# Side-chain changes in a minibinder against a peptidase M15A domain

The surface this binder covers on its target, a peptidase M15A C-terminal domain-containing protein, consists of an exposed, tyrosine-rich strand and neighbouring loops that carry lysines. The 63-residue binder pairs a strand with that edge and lays a helix alongside it. All structures and outcomes here are computed, and none has been tested experimentally.

Target sequence: MENEKIVKPVKLMLPAHWDAFEELGHFKRDEKSNGSDSFAAPHNMIFEFMVMLEKFRKEANRPVSIHCTYDKEGHSPKSMHKKTACAAADGHVSGFSLLDECRILVAMGFDGVGAYPYSWASRGFHMDMRSIYGKPKVCWIEDEFKTGKYIYYTDPNEFLLKLGEVESAKEKY

Starting binder: MKIDLKNIKSLELNFKVPEEEMRDYAQDFVDFLIKHGFPFKAKAYKDKKGNLRMKIEKLKEKK

Co-folded model of the target and the binder:
Amino acid sequence: MENEKIVKPVKLMLPAHWDAFEELGHFKRDEKSNGSDSFAAPHNMIFEFMVMLEKFRKEANRPVSIHCTYDKEGHSPKSMHKKTACAAADGHVSGFSLLDECRILVAMGFDGVGAYPYSWASRGFHMDMRSIYGKPKVCWIEDEFKTGKYIYYTDPNEFLLKLGEVESAKEKY
Amino acid sequence: MKIDLKNIKSLELNFKVPEEEMRDYAQDFVDFLIKHGFPFKAKAYKDKKGNLRMKIEKLKEKK
Repeated sequence: MENEKIVKPVKLMLPAHWDAFEELGHFKRDEKSNGSDSFAAPHNMIFEFMVMLEKFRKEANRPVSIHCTYDKEGHSPKSMHKKTACAAADGHVSGFSLLDECRILVAMGFDGVGAYPYSWASRGFHMDMRSIYGKPKVCWIEDEFKTGKYIYYTDPNEFLLKLGEVESAKEKY
Repeated sequence: MKIDLKNIKSLELNFKVPEEEMRDYAQDFVDFLIKHGFPFKAKAYKDKKGNLRMKIEKLKEKK
């Protein structure tokens, strides 16, 4: 398997970028979600990704909880979360369904969009800008809790349709 | 022999890889399939024998 390299002109967040970002936006480098740091390594975040994350927050127009971003310990070796120039986040939006969250992510043009209806206490999404590393766009849905079962979609419309079916099937009377 | 992926309607594969590598392996294979330029749906999971199984279905091409 090949090592992946950055193929787009991007930059890492500097302290001055974080200062401005916190003044003008909705996220802080030291914020937490359920006691865990949302940005465990703020200097590892790609500036262009952070701009897109703030745009997502403004589009949702509700609080966004970021569960993790750069994560040295908790992901597989090739995870977008393990890149030291990180353009990935897991999270959820207060009061939104997973389908609503993923509709916005797809519409905004995030490259990787993963839906996790089962394995996370809050349910949540994964977003990333994997095209920075030359990777193709892809969506996926966790098919079953904690077993590593995933259904991958190249058509974002089919992804969203299926996600709606999954969410409807989970509802009780 | 050349394999014509454009004519494949569905494909089922079984990979003997360690559980901790399955997610990365599946993602690499999905990336490979996308680079061959057709839409698909792919299920990836650990089967009863502890292997990575992938079921790939070619989606209808858009007119």

Initially, binder F40, A42 and A44 form backbone hydrogen bonds with target T154, Y152 and Y150, respectively. From the helix, R23 hydrogen-bonds to target Y116 and Y150, and Q27 to target R130 and Y152. Each mutant is built on, and compared with, the best design so far, called the template.

## The strand edge and the helix

Changing A to Y at position 44 is predicted to be deleterious. Besides its backbone bond, this strand alanine rests against target Y152, whereas the mutant has no reliable bound pose. A tyrosine ring may be too bulky where the strands meet.

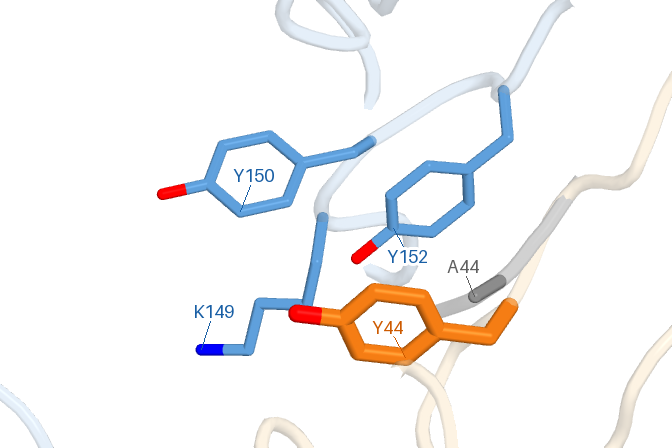
A to Y at position 44 near target K149, Y150 and Y152, with the old side chain gray, the new one orange and target residues blue. Dashes in these pictures mark polar contacts in a single prediction; the description keeps to bonds found in a majority of the models.

With I to T at position 34, predicted binding is reduced. The helix isoleucine lies against target P136, V138 and T154, and the threonine mutant cannot be placed with confidence. This largely nonpolar patch probably suits the larger hydrocarbon side chain.

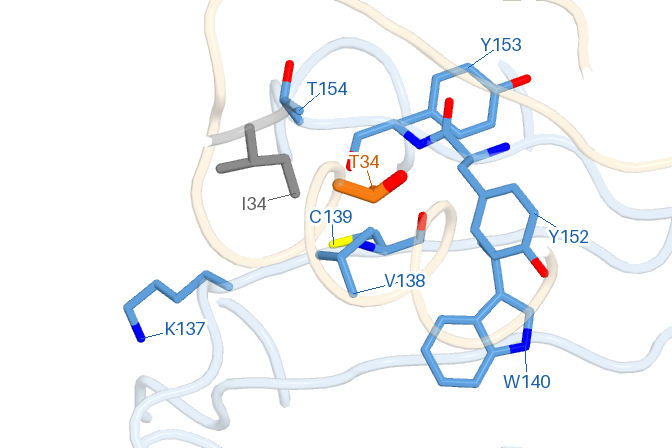
I to T at position 34, overlaid on the template's pose, near target V138, Y152 and T154.

Y to F at position 25 is expected to help, and the mutant becomes the template. Neither ring makes steady contact with the target from this helix site, so the contacts do not explain why removing the hydroxyl is favored.

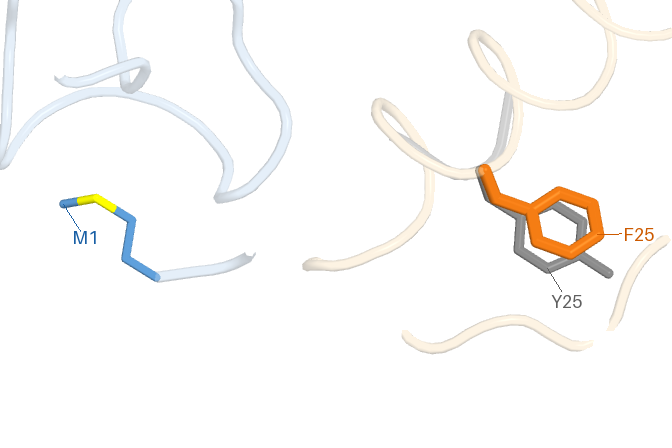
Y to F at position 25, with target M1.

Changing V to L at position 30 greatly improves predicted binding and is carried forward. Both helix residues pack against target Y152. That tyrosine now also hydrogen-bonds with binder R23 and touches binder F40, although binder I34 loses contact with target V138. Leucine's longer reach and greater helix propensity may seat the binder better around the ring.

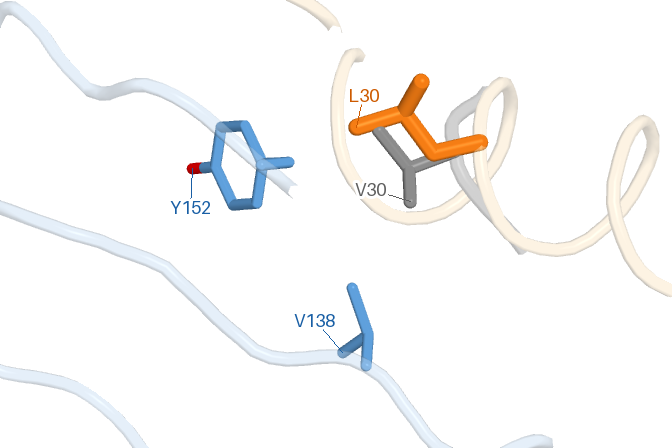
V to L at position 30, with target V138 and Y152.

## The lysine-bearing loop and the wider binding face

The mutant with D to Q at position 24 is far less likely to bind, by the model. The helix aspartate hydrogen-bonds to target S76 and the backbone of K78, and also packs against K78. Glutamine, which yields no dependable pose, is longer and uncharged, so the loop may need a short carboxylate.

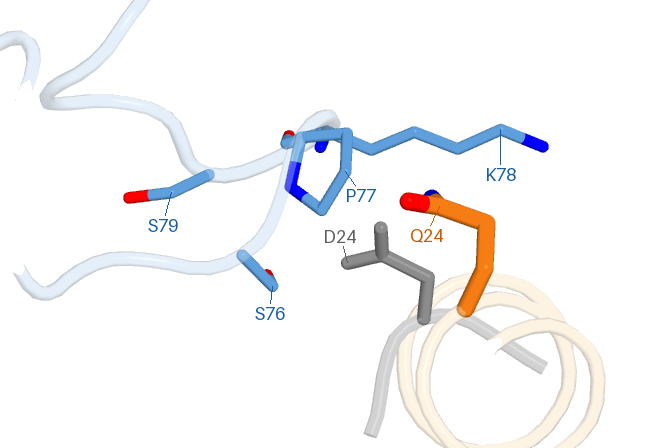
D to Q at position 24, overlaid on the template's pose, beside target S76, P77, K78 and S79.

D to N at position 28 is also predicted to be strongly deleterious. One helical turn further on, this aspartate forms a salt bridge with target K78, despite lying near the target's acidic E4. Asparagine is similar in shape, yet the binder's placement becomes uncertain, which suggests that the charge matters.

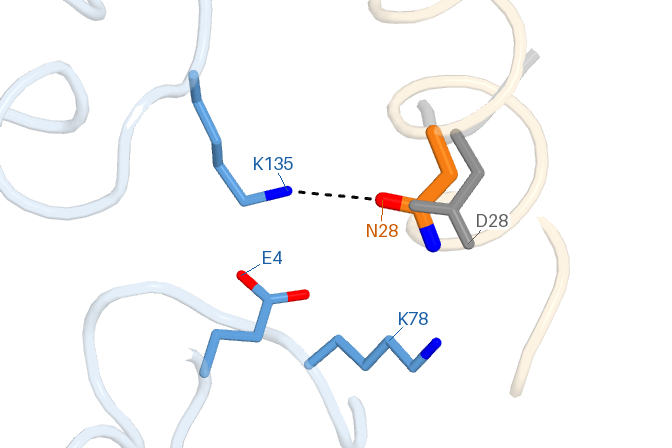
D to N at position 28, with target E4, K78 and K135.

A mutant combining K to S at position 6, Q to F at position 27 and L to H at position 59 scores far below the template. In the template, Q27 packs against target Y152. Of the loop residues, K6 has no lasting target contact and L59 only grazes target T154 and D155. No convincing complex emerges, and no single change can be blamed.

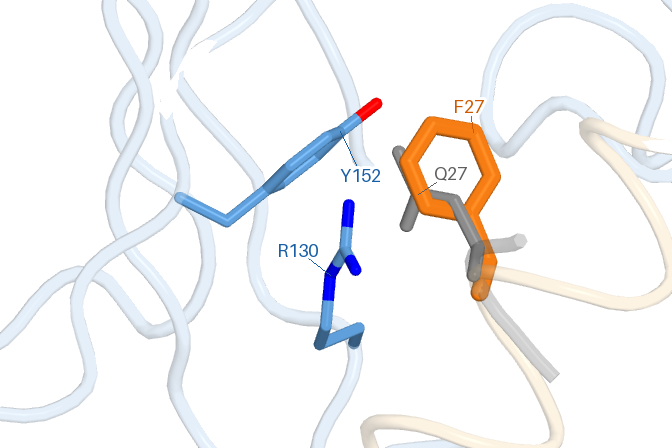
Q to F at position 27, overlaid on the template's pose, with target R130 and Y152.

F to Q at position 32 sharply reduces predicted binding. This helix phenylalanine has no steady target contact, so the interface does not explain why the mutant lacks a reliable pose. The ring may support the binder's own fold.

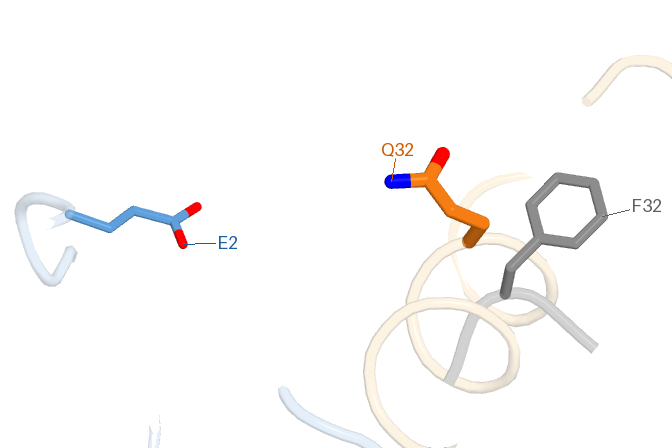
F to Q at position 32, with target E2.

Together, K to E at position 35, P to N at position 39 and Y to L at position 45 are expected to hurt badly. In the template, helix residue K35 rests on target P136, loop residue P39 brushes target T154, and strand residue Y45 packs against target K149. The mutant has no trustworthy pose, and the effects of charge reversal, a freer loop and a lost ring cannot be separated.

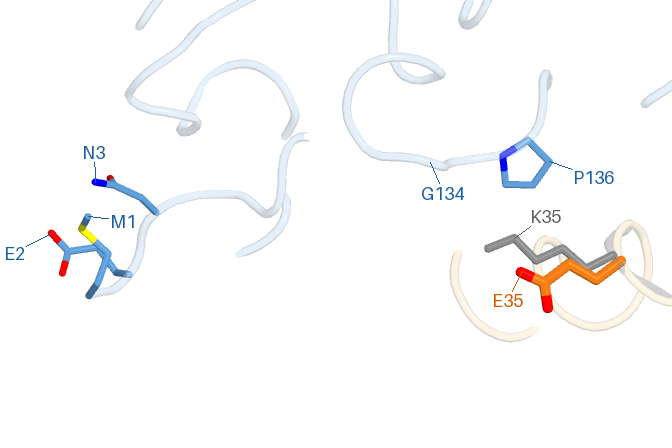
K to E at position 35, with target E2, G134 and P136.

The mutant with D to L at position 24 scores far below the template. Leucine's side chain cannot make the aspartate's hydrogen bonds to target S76 and K78, and the pose is again unresolved. Since polar glutamine also fares poorly, the loop appears to favor aspartate's particular length and charge.

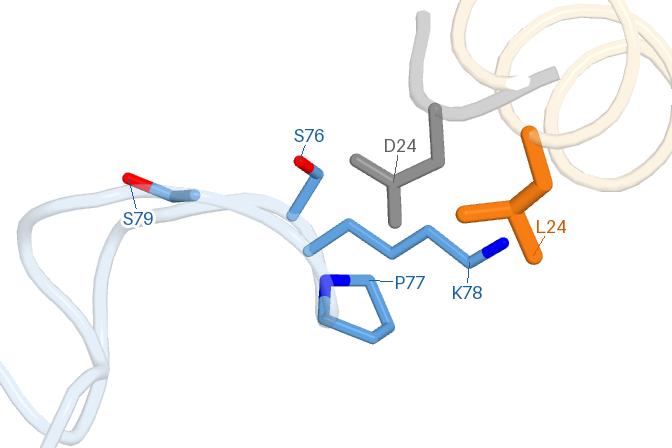
D to L at position 24, beside target S76, P77, K78 and S79.

## The paired strand and its surroundings

Changing A to V at position 42 is predicted to be highly deleterious. The alanine's backbone pairs with target Y152 in the middle of the strand. Valine normally suits strands, yet gives no confident placement here, perhaps because its branched side chain has too little room.

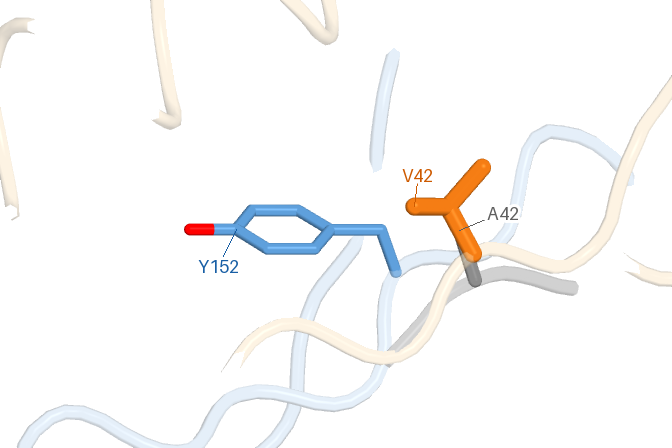
A to V at position 42, with target Y152.

P to Q at position 39 leaves predicted binding essentially unchanged, and the template stays. Either loop residue only skims target T154, although binder F40 loses its packing against target Y152 in the mutant. Proline's rigidity seems dispensable here.

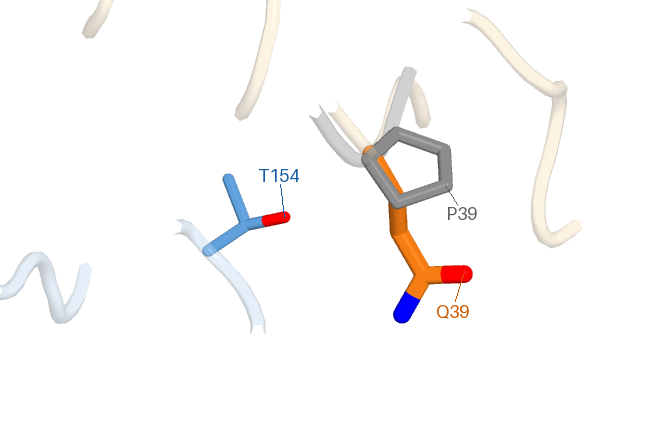
P to Q at position 39, with target T154.

With A to R at position 42, the binder is much less likely to bind, by the model. Arginine could in principle keep the backbone bond to target Y152, but no reliable pose is found. Both a hydrophobic and a charged replacement fare badly, pointing to size as the likely limit.

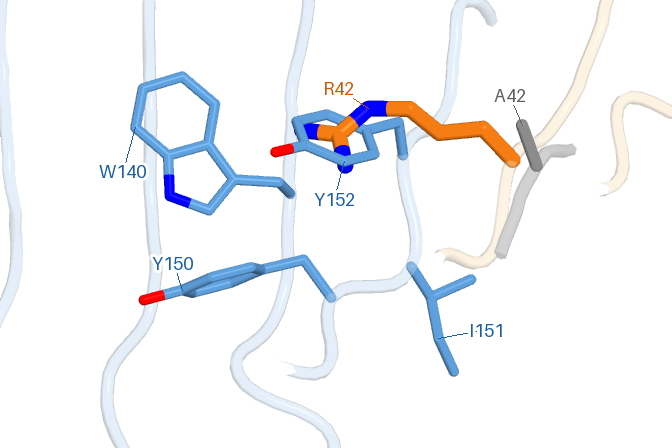
A to R at position 42, overlaid on the template's pose, with target W140, Y150, I151 and Y152.

K to P at position 35 is expected to hurt severely. The lysine packs against target P136, while the mutant's position on the target is uncertain. Proline lacks a backbone amide hydrogen and probably distorts the helix.

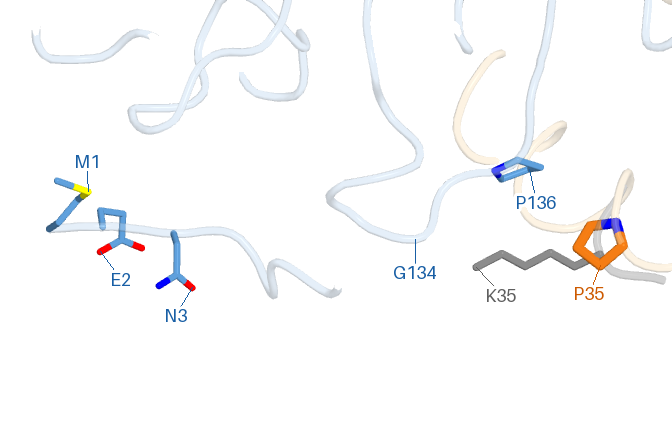
K to P at position 35, with target E2, G134 and P136.

K to N at position 35 is predicted to be about neutral and is not retained. Asparagine makes only glancing contact with target P136, and binder R23 loses its hydrogen bond to target Y152. Lysine's charge and packing thus seem unnecessary, consistent with proline's effect arising from the backbone.

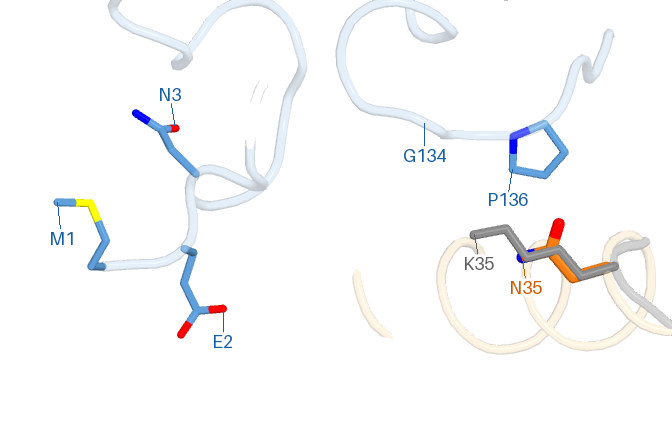
K to N at position 35, with target E2, G134 and P136.

Combining N to T at position 14, Q to F at position 27 and K to D at position 43 improves predicted binding, and all three changes enter the template. Position 14, on another binder strand, has no steady target contact before or after. F27 keeps the packing against target Y152 and adds target W140. D43 gives up the lysine's contact with target I151 and sits near the like-charged target D143, which looks unfavorable. Aromatic packing is a plausible source of the gain, but no mutant isolates it, and F27 also appeared in an earlier, poorly scoring combination.

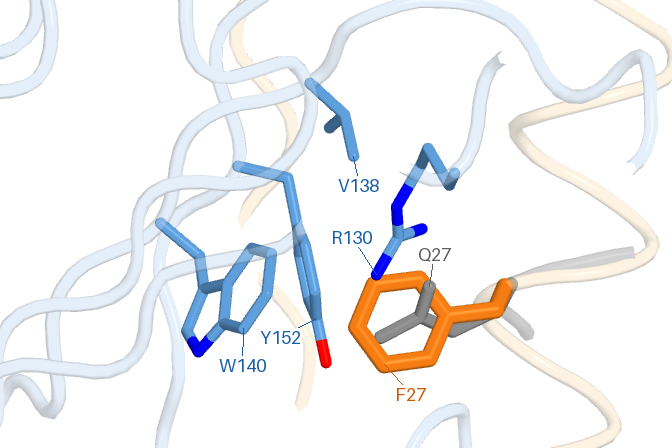
Q to F at position 27, with target R130, V138, W140 and Y152.

The mutant carrying K to F at position 41, Y to S at position 45 and L to F at position 59 scores far below this template. On the binder strand, K41 lies against target I151 and Y153, and Y45 against target K149. L59 lightly touches target T154, D155 and E158. The mutant has no dependable pose. Lost strand packing may contribute, but the individual effects are unknown.

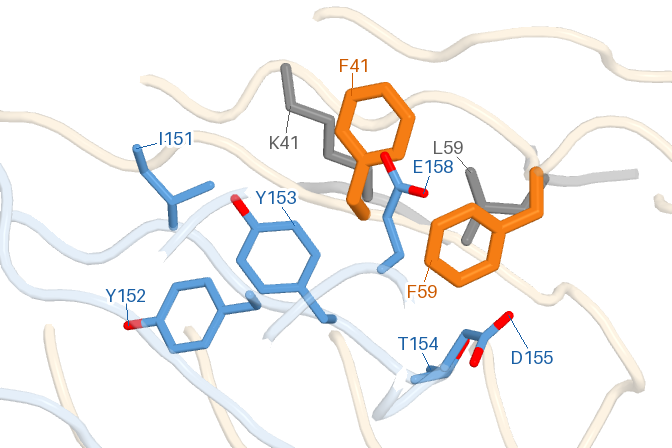
K to F at position 41 and L to F at position 59, with target I151, Y153, T154, D155 and E158.

## The interface as a whole

The best design carries T14, F25, F27, L30 and D43. It scores far above the starting binder, and its predicted interface is confident.

Final binder: MKIDLKNIKSLELTFKVPEEEMRDFAFDFLDFLIKHGFPFKADAYKDKKGNLRMKIEKLKEKK

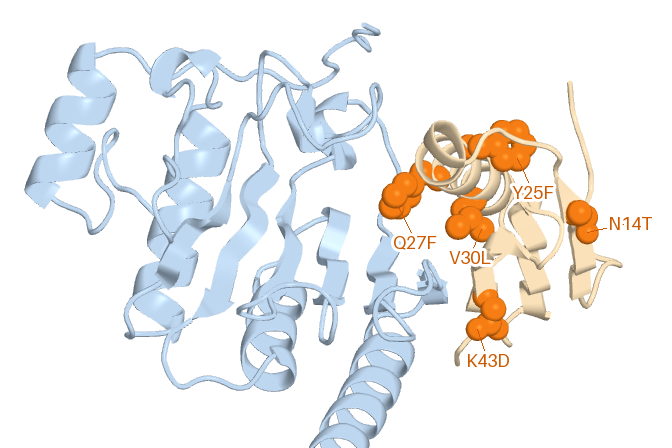
The final complex, with the target pale blue, the binder pale orange and side chains that differ from the start as orange spheres.

The predictions favor a binder strand paired with target Y150, Y152 and T154, with small alanines at positions 42 and 44. On the helix, they favor leucine at 30 against target Y152, isoleucine at 34 against target P136 and, less certainly, phenylalanine at 27 against target W140. Aspartates at 24 and 28 suit the target loop bearing S76 and K78. Binder R23, bonded to the target's tyrosines, and D31, paired with target K135, persist but were never varied.

Away from steady target contact, phenylalanine is preferred at 25 and 32, while positions 35 and 39 accept asparagine and glutamine, respectively. The predictions argue against enlarging the strand alanines, neutralizing the aspartates at 24 and 28, putting polar residues at 32 or 34, and introducing proline into the helix at 35.